An aspartate on a loop, ringed by side chains of the starting nanobody, was the most distinctive residue of the site on the target, a bacterial DUF370 domain-containing protein. All structures and outcomes described here reflect how a prediction model saw the interface, and none was measured in a laboratory.

Target sequence: MYLHLGNNYVIKNSEIIGIFDIRNKRTNLYRLFLKPQLGTSKVLDLTDAYPPASCIVTSDKIILSGISSKTLMNR

Starting nanobody: QLQLVESGGGLVQAGGSLRLSCTASGSTYKMGWFRQGPGKEREFVATIGSFDGVIHYVDSVKGRFTISRDNAKNTLYLQMNSLKSEDTAVYYCAARSYKDIDEYYWGKGTRVTVSS

Co-folded model of the target and the binder:
């Protein structure tokens, strides 16, 4: 079973550790987990026209998507 | 405040080529090109991630336009081939910084006119 993350990127549901809303930049998730890793090869940013709405955490990558965590979770 | 300066616009006949350049004044997280045609809203053209290297194009330019970046010069390029009259627009360089990944910073734009 695969989840479409935008930009023709798909991932197996079994590889997903979590899907998080990142639009609020004041959260500890954003400030302490995501922001320090921006600009490293661990982060794969799939966004284009729209700002990142969610991050998808796997064992080796943090994937940024313009699709909201709510939308991804309802698929 | 991140500053972006575009160049390379001009008048070109259909089927021709142009190369746009954009120099950023500081570190960028992601850079891209947007365009605004006469009477239209600004639309996405292409993006490239500064570190992950992920490239995306709008379908209408895929195969004709190539985005690239020179990290040493902090300069973004758009090679535009097989130009069509529909490509006539003001082309804007855009970038996101690490301080705010939600917002693009914008250049002033460079005009591209494709005559038939």
């Amino acid at each position: 079973m695969y989840l479409h993350l935008g930009n023709n990127y798909v991932i197996k549901n079994s590889e997903i550790i979590g899907i998080f809303d990142i639009r609020n930049k004041r959260t500890n998730l954003y400030r302490l987990f995501l922001k320090p890793q921006l600009g490293t090869s661990k982060v794969l940013d799939l966004t284009d026209a729209y700002p990142p709405a969610s991050c998808i955490v796997t064992s080796d990558k943090i994937i940024l998507s313009g699709i909201s965590s709510k939308t991804l979770m309802n698929r | 405040q991140l500053q972006l300066v575009e160049s390379g616009g001009g008048l070109v006949q259909a089927g021709g080529s142009l190369r746009l350049s954009c120099t950023a004044s500081g570190s960028t997280y992601k850079m891209g090109w947007f365009r605004q045609g006469p009477g239209k809203e600004r639309e996405f053209v292409a993006t490239i991630g500064s570190f992950d290297g992920v490239i995306h194009y709008v379908d209408s330019v895929k195969g004709r336009f190539t985005i690239s970046r020179d990290n040493a010069k902090n300069t973004l390029y758009l090679q535009m081939n097989s130009l069509k009259s529909e490509d006539t627009a003001v082309y804007y360089c855009a970038a996101r910084s690490y301080k705010d990944i939600d917002e693009y910073y914008w250049g002033k734009g460079t005009r591209v006119t494709v005559s038939s």

Residues were numbered sequentially along each chain, not by an antibody scheme.

The first trial combined Lys99Asp with Asp102Ser in the binder, and predicted binding was improved. Position 99 only grazed target Lys35 before and after. Asp102 had formed a salt bridge with target Lys25 and rested on Pro51, whereas serine made only glancing contact. Elsewhere, binder Phe51 and Ile101 picked up target Thr40 and Leu38 respectively, while other contacts lapsed. These shifts did not clearly explain the gain, and neither edit could be credited alone. Both passed into the current lead.

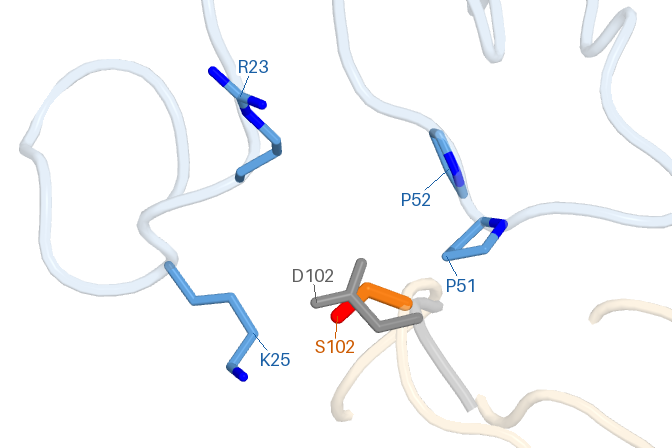
Asp102Ser near target Arg23, Lys25, Pro51 and Pro52, with the old side chain gray, the new one orange and target residues blue. The close-ups each come from a single predicted structure, whose polar contacts are dashed; only those that persist from model to model count as bonds in the text.

Asp99Trp underperformed the current lead in silico. The aspartate had scarcely reached target Lys35, yet with tryptophan the binder could not be placed with confidence. A bulky ring may have disturbed the binding loop, although the contacts gave no direct explanation.

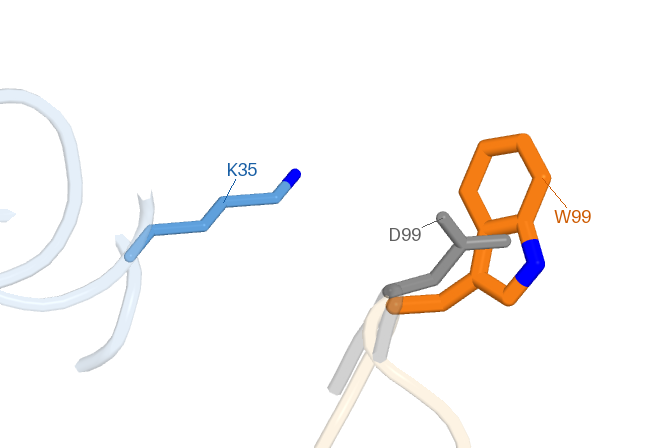
Asp99Trp beside target Lys35.

With Tyr98Glu, predicted binding was reduced. Tyrosine had lain against target Leu38 and Gly39, and the glutamate variant yielded no reliable bound arrangement. A carboxylate, which is costly to remove from water, was probably a poor match for this nonpolar patch.

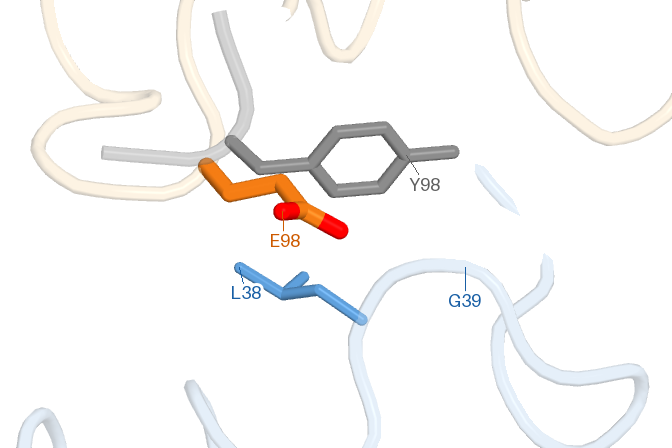
Tyr98Glu with target Leu38 and Gly39.

Asp100Glu was predicted to impair binding. Both acids leaned on target Lys25 and formed a salt bridge with it, so the contacts left the decline unexplained. Keeping the charge was evidently not enough when the side chain grew by a carbon.

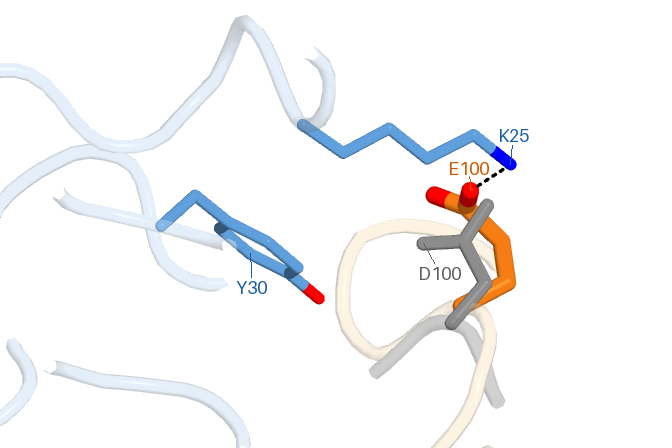
Asp100Glu near target Lys25 and Tyr30.

Ser102Leu came next, and predicted binding was greatly improved. Where serine had merely skimmed the surface, leucine settled against target Arg23, Lys25, Tyr30 and Pro52. Its binder neighbour Ile101 gained packing and a backbone hydrogen bond with target Tyr30, although binder His56 and Arg96 lost hydrogen bonds. Arginine and lysine have long hydrocarbon stems, which together with the tyrosine and proline rings probably offered leucine a nonpolar seat. The edit joined the current lead.

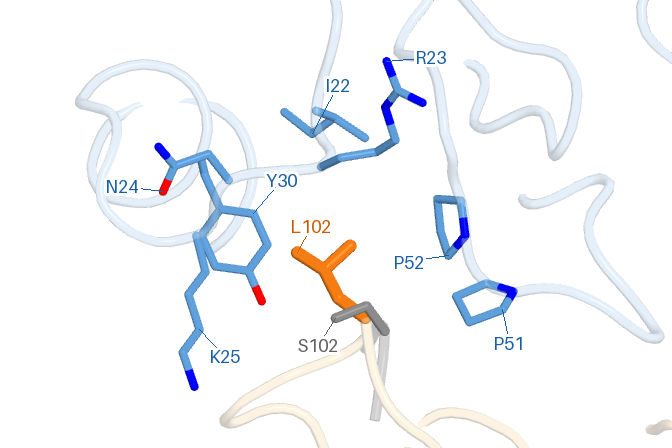
Ser102Leu among target Arg23, Lys25, Tyr30 and Pro52.

Arg96Leu left predicted binding essentially unchanged and was not kept. Arginine had hydrogen-bonded to target Thr47 and touched Pro51, while leucine found no lasting partner. New links from binder Lys30 to target Thr47 and from binder Asp99 to target Lys35 may have offset the loss.

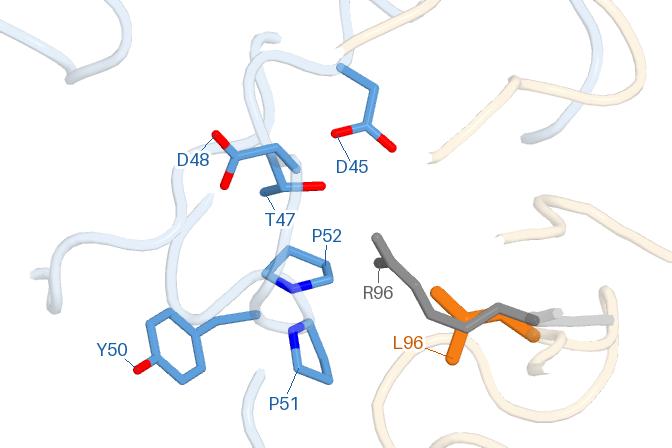
Arg96Leu near target Thr47, Asp48, Tyr50 and Pro51.

The Tyr98Leu variant underperformed by a wide margin in silico. Leucine only brushed target Lys35 and Leu38, where the ring had covered Leu38 and Gly39. Binder Phe51 also lost target Thr40, and binder Leu102 lost target Pro52. Hydrophobic character alone apparently could not replace the reach and flat face of tyrosine.

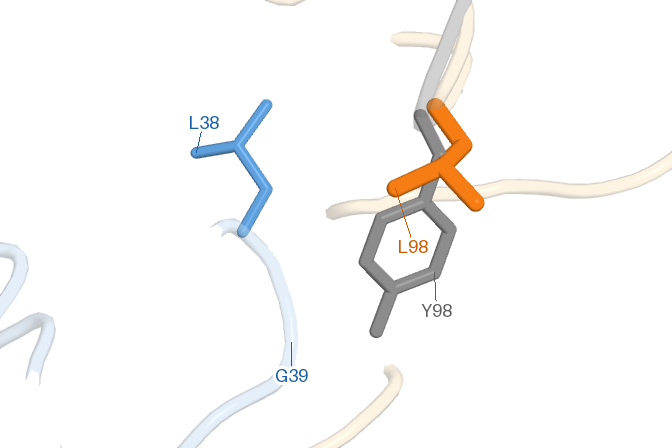
Tyr98Leu with target Leu38 and Gly39.

Thr47His and Arg96Val, made together, sharply reduced predicted binding. Histidine sat against target Asp48 as threonine had, but binder His56 lost its contact with that aspartate, and valine kept neither of the arginine's contacts with target Thr47 and Pro51. Since leucine had been tolerated at position 96, crowding by histidine was a plausible cause, but an effect of valine could not be excluded.

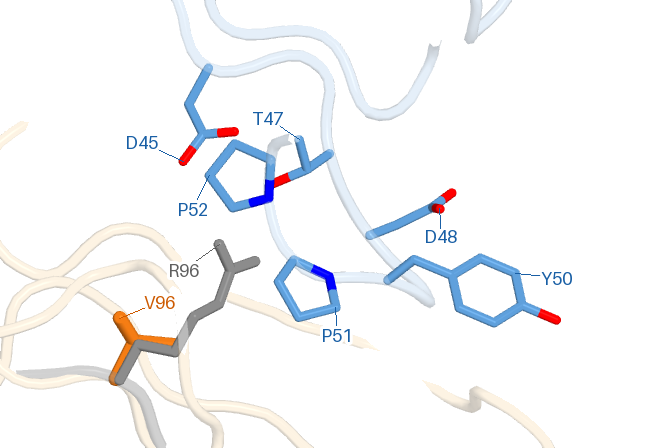
Arg96Val near target Thr47, Asp48, Tyr50 and Pro51.

Pairing Ile101Val with Leu102Lys was predicted to impair binding severely. The original residues had together covered target Arg23, Lys25, Tyr30, Leu38 and Pro52, and the variant had no dependable placement. Valine removed nonpolar surface, and lysine would have brought positive charge near the target's arginine and lysine. Either or both could have been responsible.

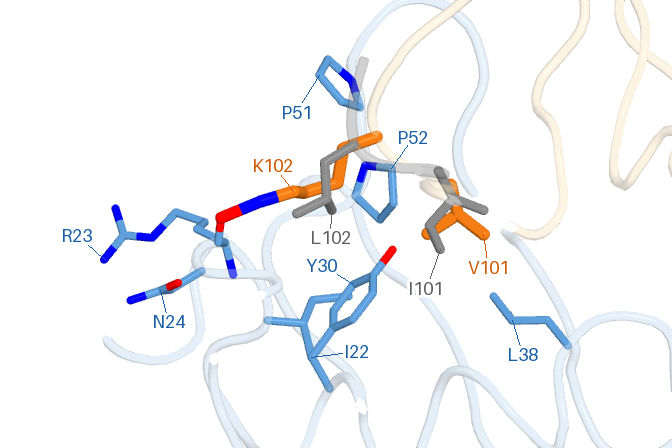
Ile101Val and Leu102Lys with target Arg23, Tyr30, Leu38 and Pro52.

Thr47Val performed on a par with the current lead in silico and was not adopted. Valine, which has nearly the shape of threonine, met target Asp48 in the same way, suggesting that the hydroxyl at this binder position was dispensable.

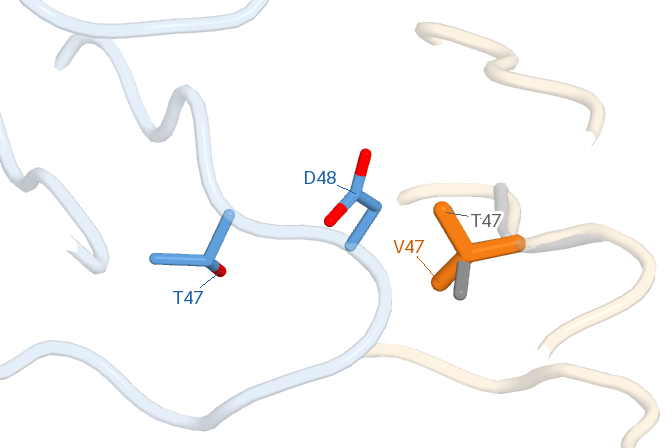
Binder edit Thr47Val beside target Thr47 and Asp48.

After Leu102Ile, predicted binding was greatly reduced. Isoleucine retained target Arg23 and Tyr30 but gave up Lys25 and Pro52, and binder Phe34 parted from target Ala49. Because the two isomers differ only in where they branch, this site appeared to select for shape as well as hydrophobicity.

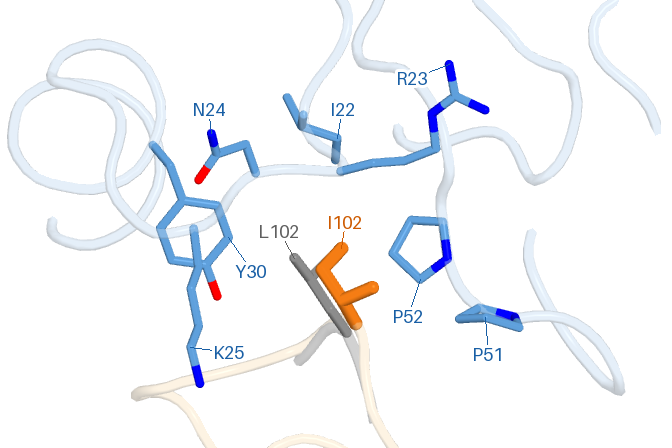
Leu102Ile among target Arg23, Lys25, Tyr30 and Pro52.

Lys30Ser underperformed in silico. Lysine had made a salt bridge to target Asp45 and a hydrogen bond to the backbone of target Thr47. Serine held no stable contact, presumably because it lacked both the length and the charge.

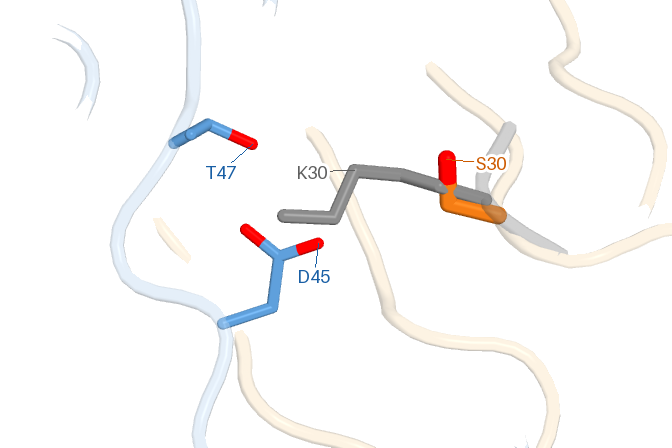
Lys30Ser opposite target Asp45 and Thr47.

His56Tyr outperformed the current lead in silico and was carried forward. Tyrosine preserved the histidine's contacts with target Asn7 and Asp48 and added Leu46. The larger ring probably helped by reaching more nonpolar surface without displacing other contacts.

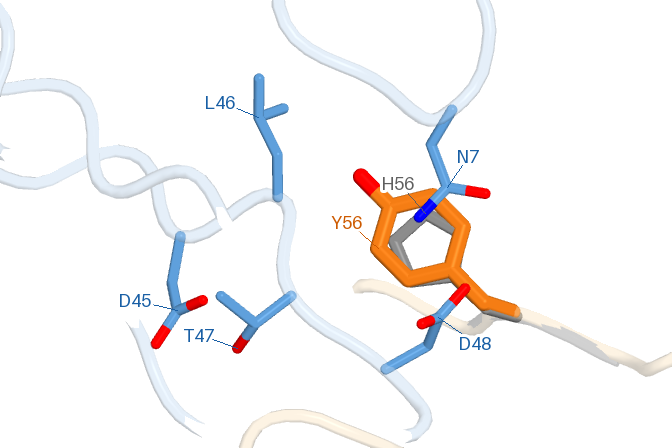
His56Tyr with target Asn7, Leu46 and Asp48.

When Tyr98Val was combined with Ile101Leu, predicted binding was strongly reduced. Valine made only marginal contact with target Lys35 and Leu38. Leucine kept the backbone hydrogen bond to target Tyr30 and the contact with Leu38, but exchanged packing against Tyr30 and Pro52 for Leu34. Binder Leu102 also lost target Pro52. This trial alone could not apportion the damage.

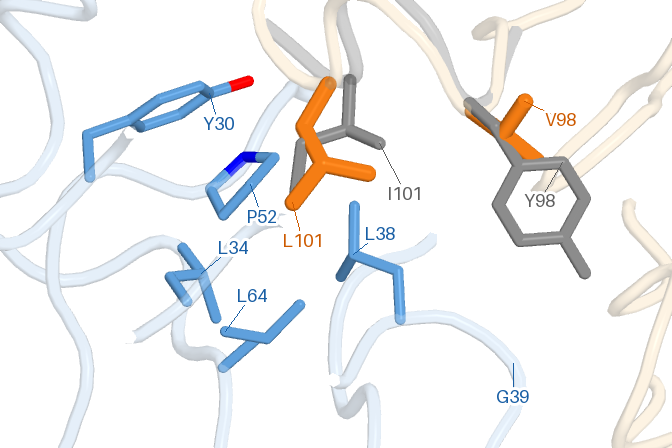
Tyr98Val and Ile101Leu near target Tyr30, Leu34, Leu38 and Pro52.

Tyr29Phe together with Tyr98Val left predicted binding about the same, and the current lead stood. Valine again hardly reached the target. Phenylalanine gave up the tyrosine's hydrogen bond to target Asp45, but stayed against Leu38 and Asp45 and extended to Val43 and Leu64. Binder Lys30 and Asp52 also gained hydrogen bonds to the backbone of target Asp45. Removing the hydroxyl may have let the ring settle further onto the nonpolar strand residues.

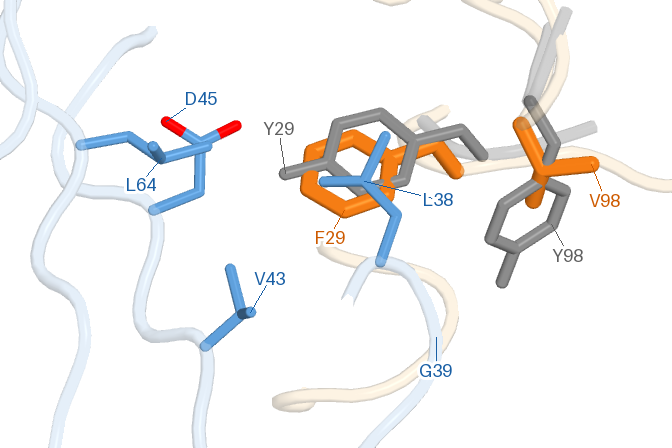
Tyr29Phe and Tyr98Val with target Leu38, Val43, Asp45 and Leu64.

Phe51Asn was predicted to impair binding. Phenylalanine had spanned target Gly39 and Thr40, whereas asparagine touched only Gly39 and hydrogen-bonded to its backbone. The new polar bond seemingly did not repay the loss of the ring's broader coverage.

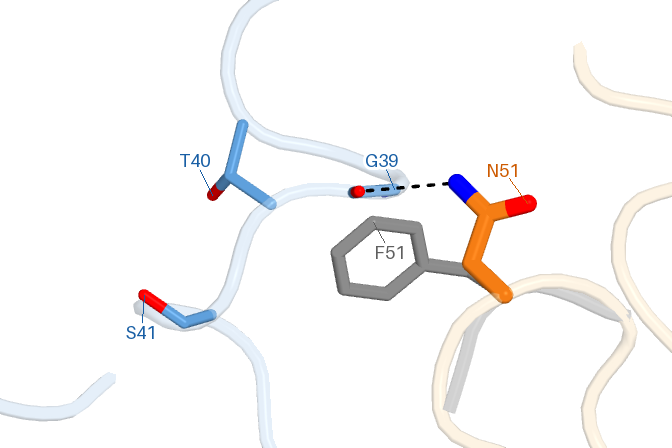
Phe51Asn beside target Gly39, Thr40 and Ser41.

Tyr98Val on its own underperformed heavily in silico. As with leucine at this position, the close fit against target Leu38 and Gly39 disappeared, and binder Phe51 and Leu102 lost target Thr40 and Pro52 respectively. Comparison with the earlier pair implied that Tyr29Phe had compensated for a costly edit, although it was never tested with Tyr98 intact.

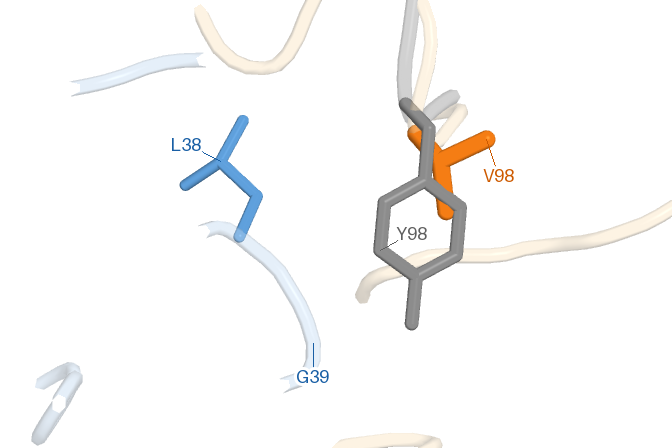
Tyr98Val with target Leu38 and Gly39.

With Ile101Leu alone, predicted binding was much reduced. Leucine kept the isoleucine's target partners, Tyr30, Leu38 and Pro52, along with the backbone hydrogen bond, but binder Leu102 lost target Pro52. Altered branching may have shifted this neighbour, though so small a change in contacts only partly explained so large a drop.

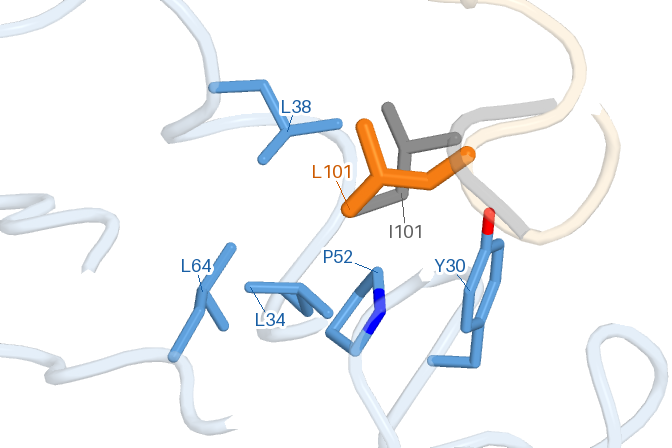
Ile101Leu near target Tyr30, Leu34, Leu38 and Pro52.

The best design overall was therefore the lead established by His56Tyr, which differed from the start by His56Tyr, Lys99Asp and Asp102Leu. It far outperformed the starting nanobody in silico, and its interface was predicted with confidence.

Final sequence: QLQLVESGGGLVQAGGSLRLSCTASGSTYKMGWFRQGPGKEREFVATIGSFDGVIYYVDSVKGRFTISRDNAKNTLYLQMNSLKSEDTAVYYCAARSYDDILEYYWGKGTRVTVSS

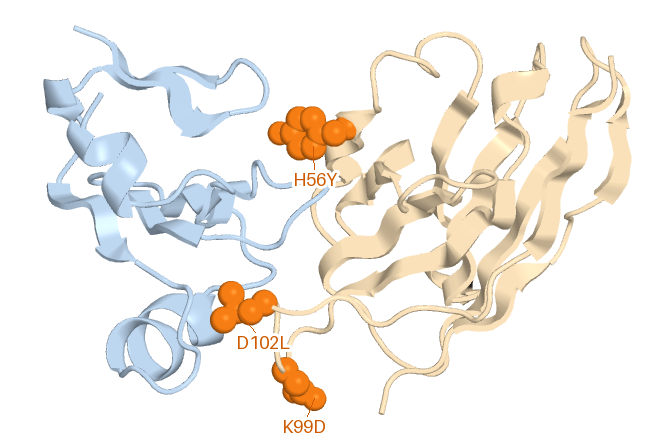
The whole final complex, with the target pale blue, the binder pale orange and the side chains that differ from the start as orange spheres.

Taken together, the predictions favored a binder with closely fitted nonpolar side chains: isoleucine at 101 and leucine at 102, set against the target surface around Tyr30 and Pro52. They also favored aromatic rings, with binder Tyr98 over target Leu38 and Gly39, Phe51 over target Gly39 and Thr40, and Tyr56 over target Asn7, Leu46 and Asp48. Phenylalanine at binder position 29 could make up for valine at 98. Charge was preferred where it had a partner, with binder Lys30 facing target Asp45 and binder Asp100 facing target Lys25, while binder positions 47 and 96 tolerated valine and leucine respectively. The binder changes to avoid, by these predictions, were swapping leucine and isoleucine at 101 or 102, removing the ring at 51 or 98 without compensation, shortening Lys30, lengthening Asp100 and placing tryptophan at 99, as well as the pairs Thr47His with Arg96Val and Ile101Val with Leu102Lys.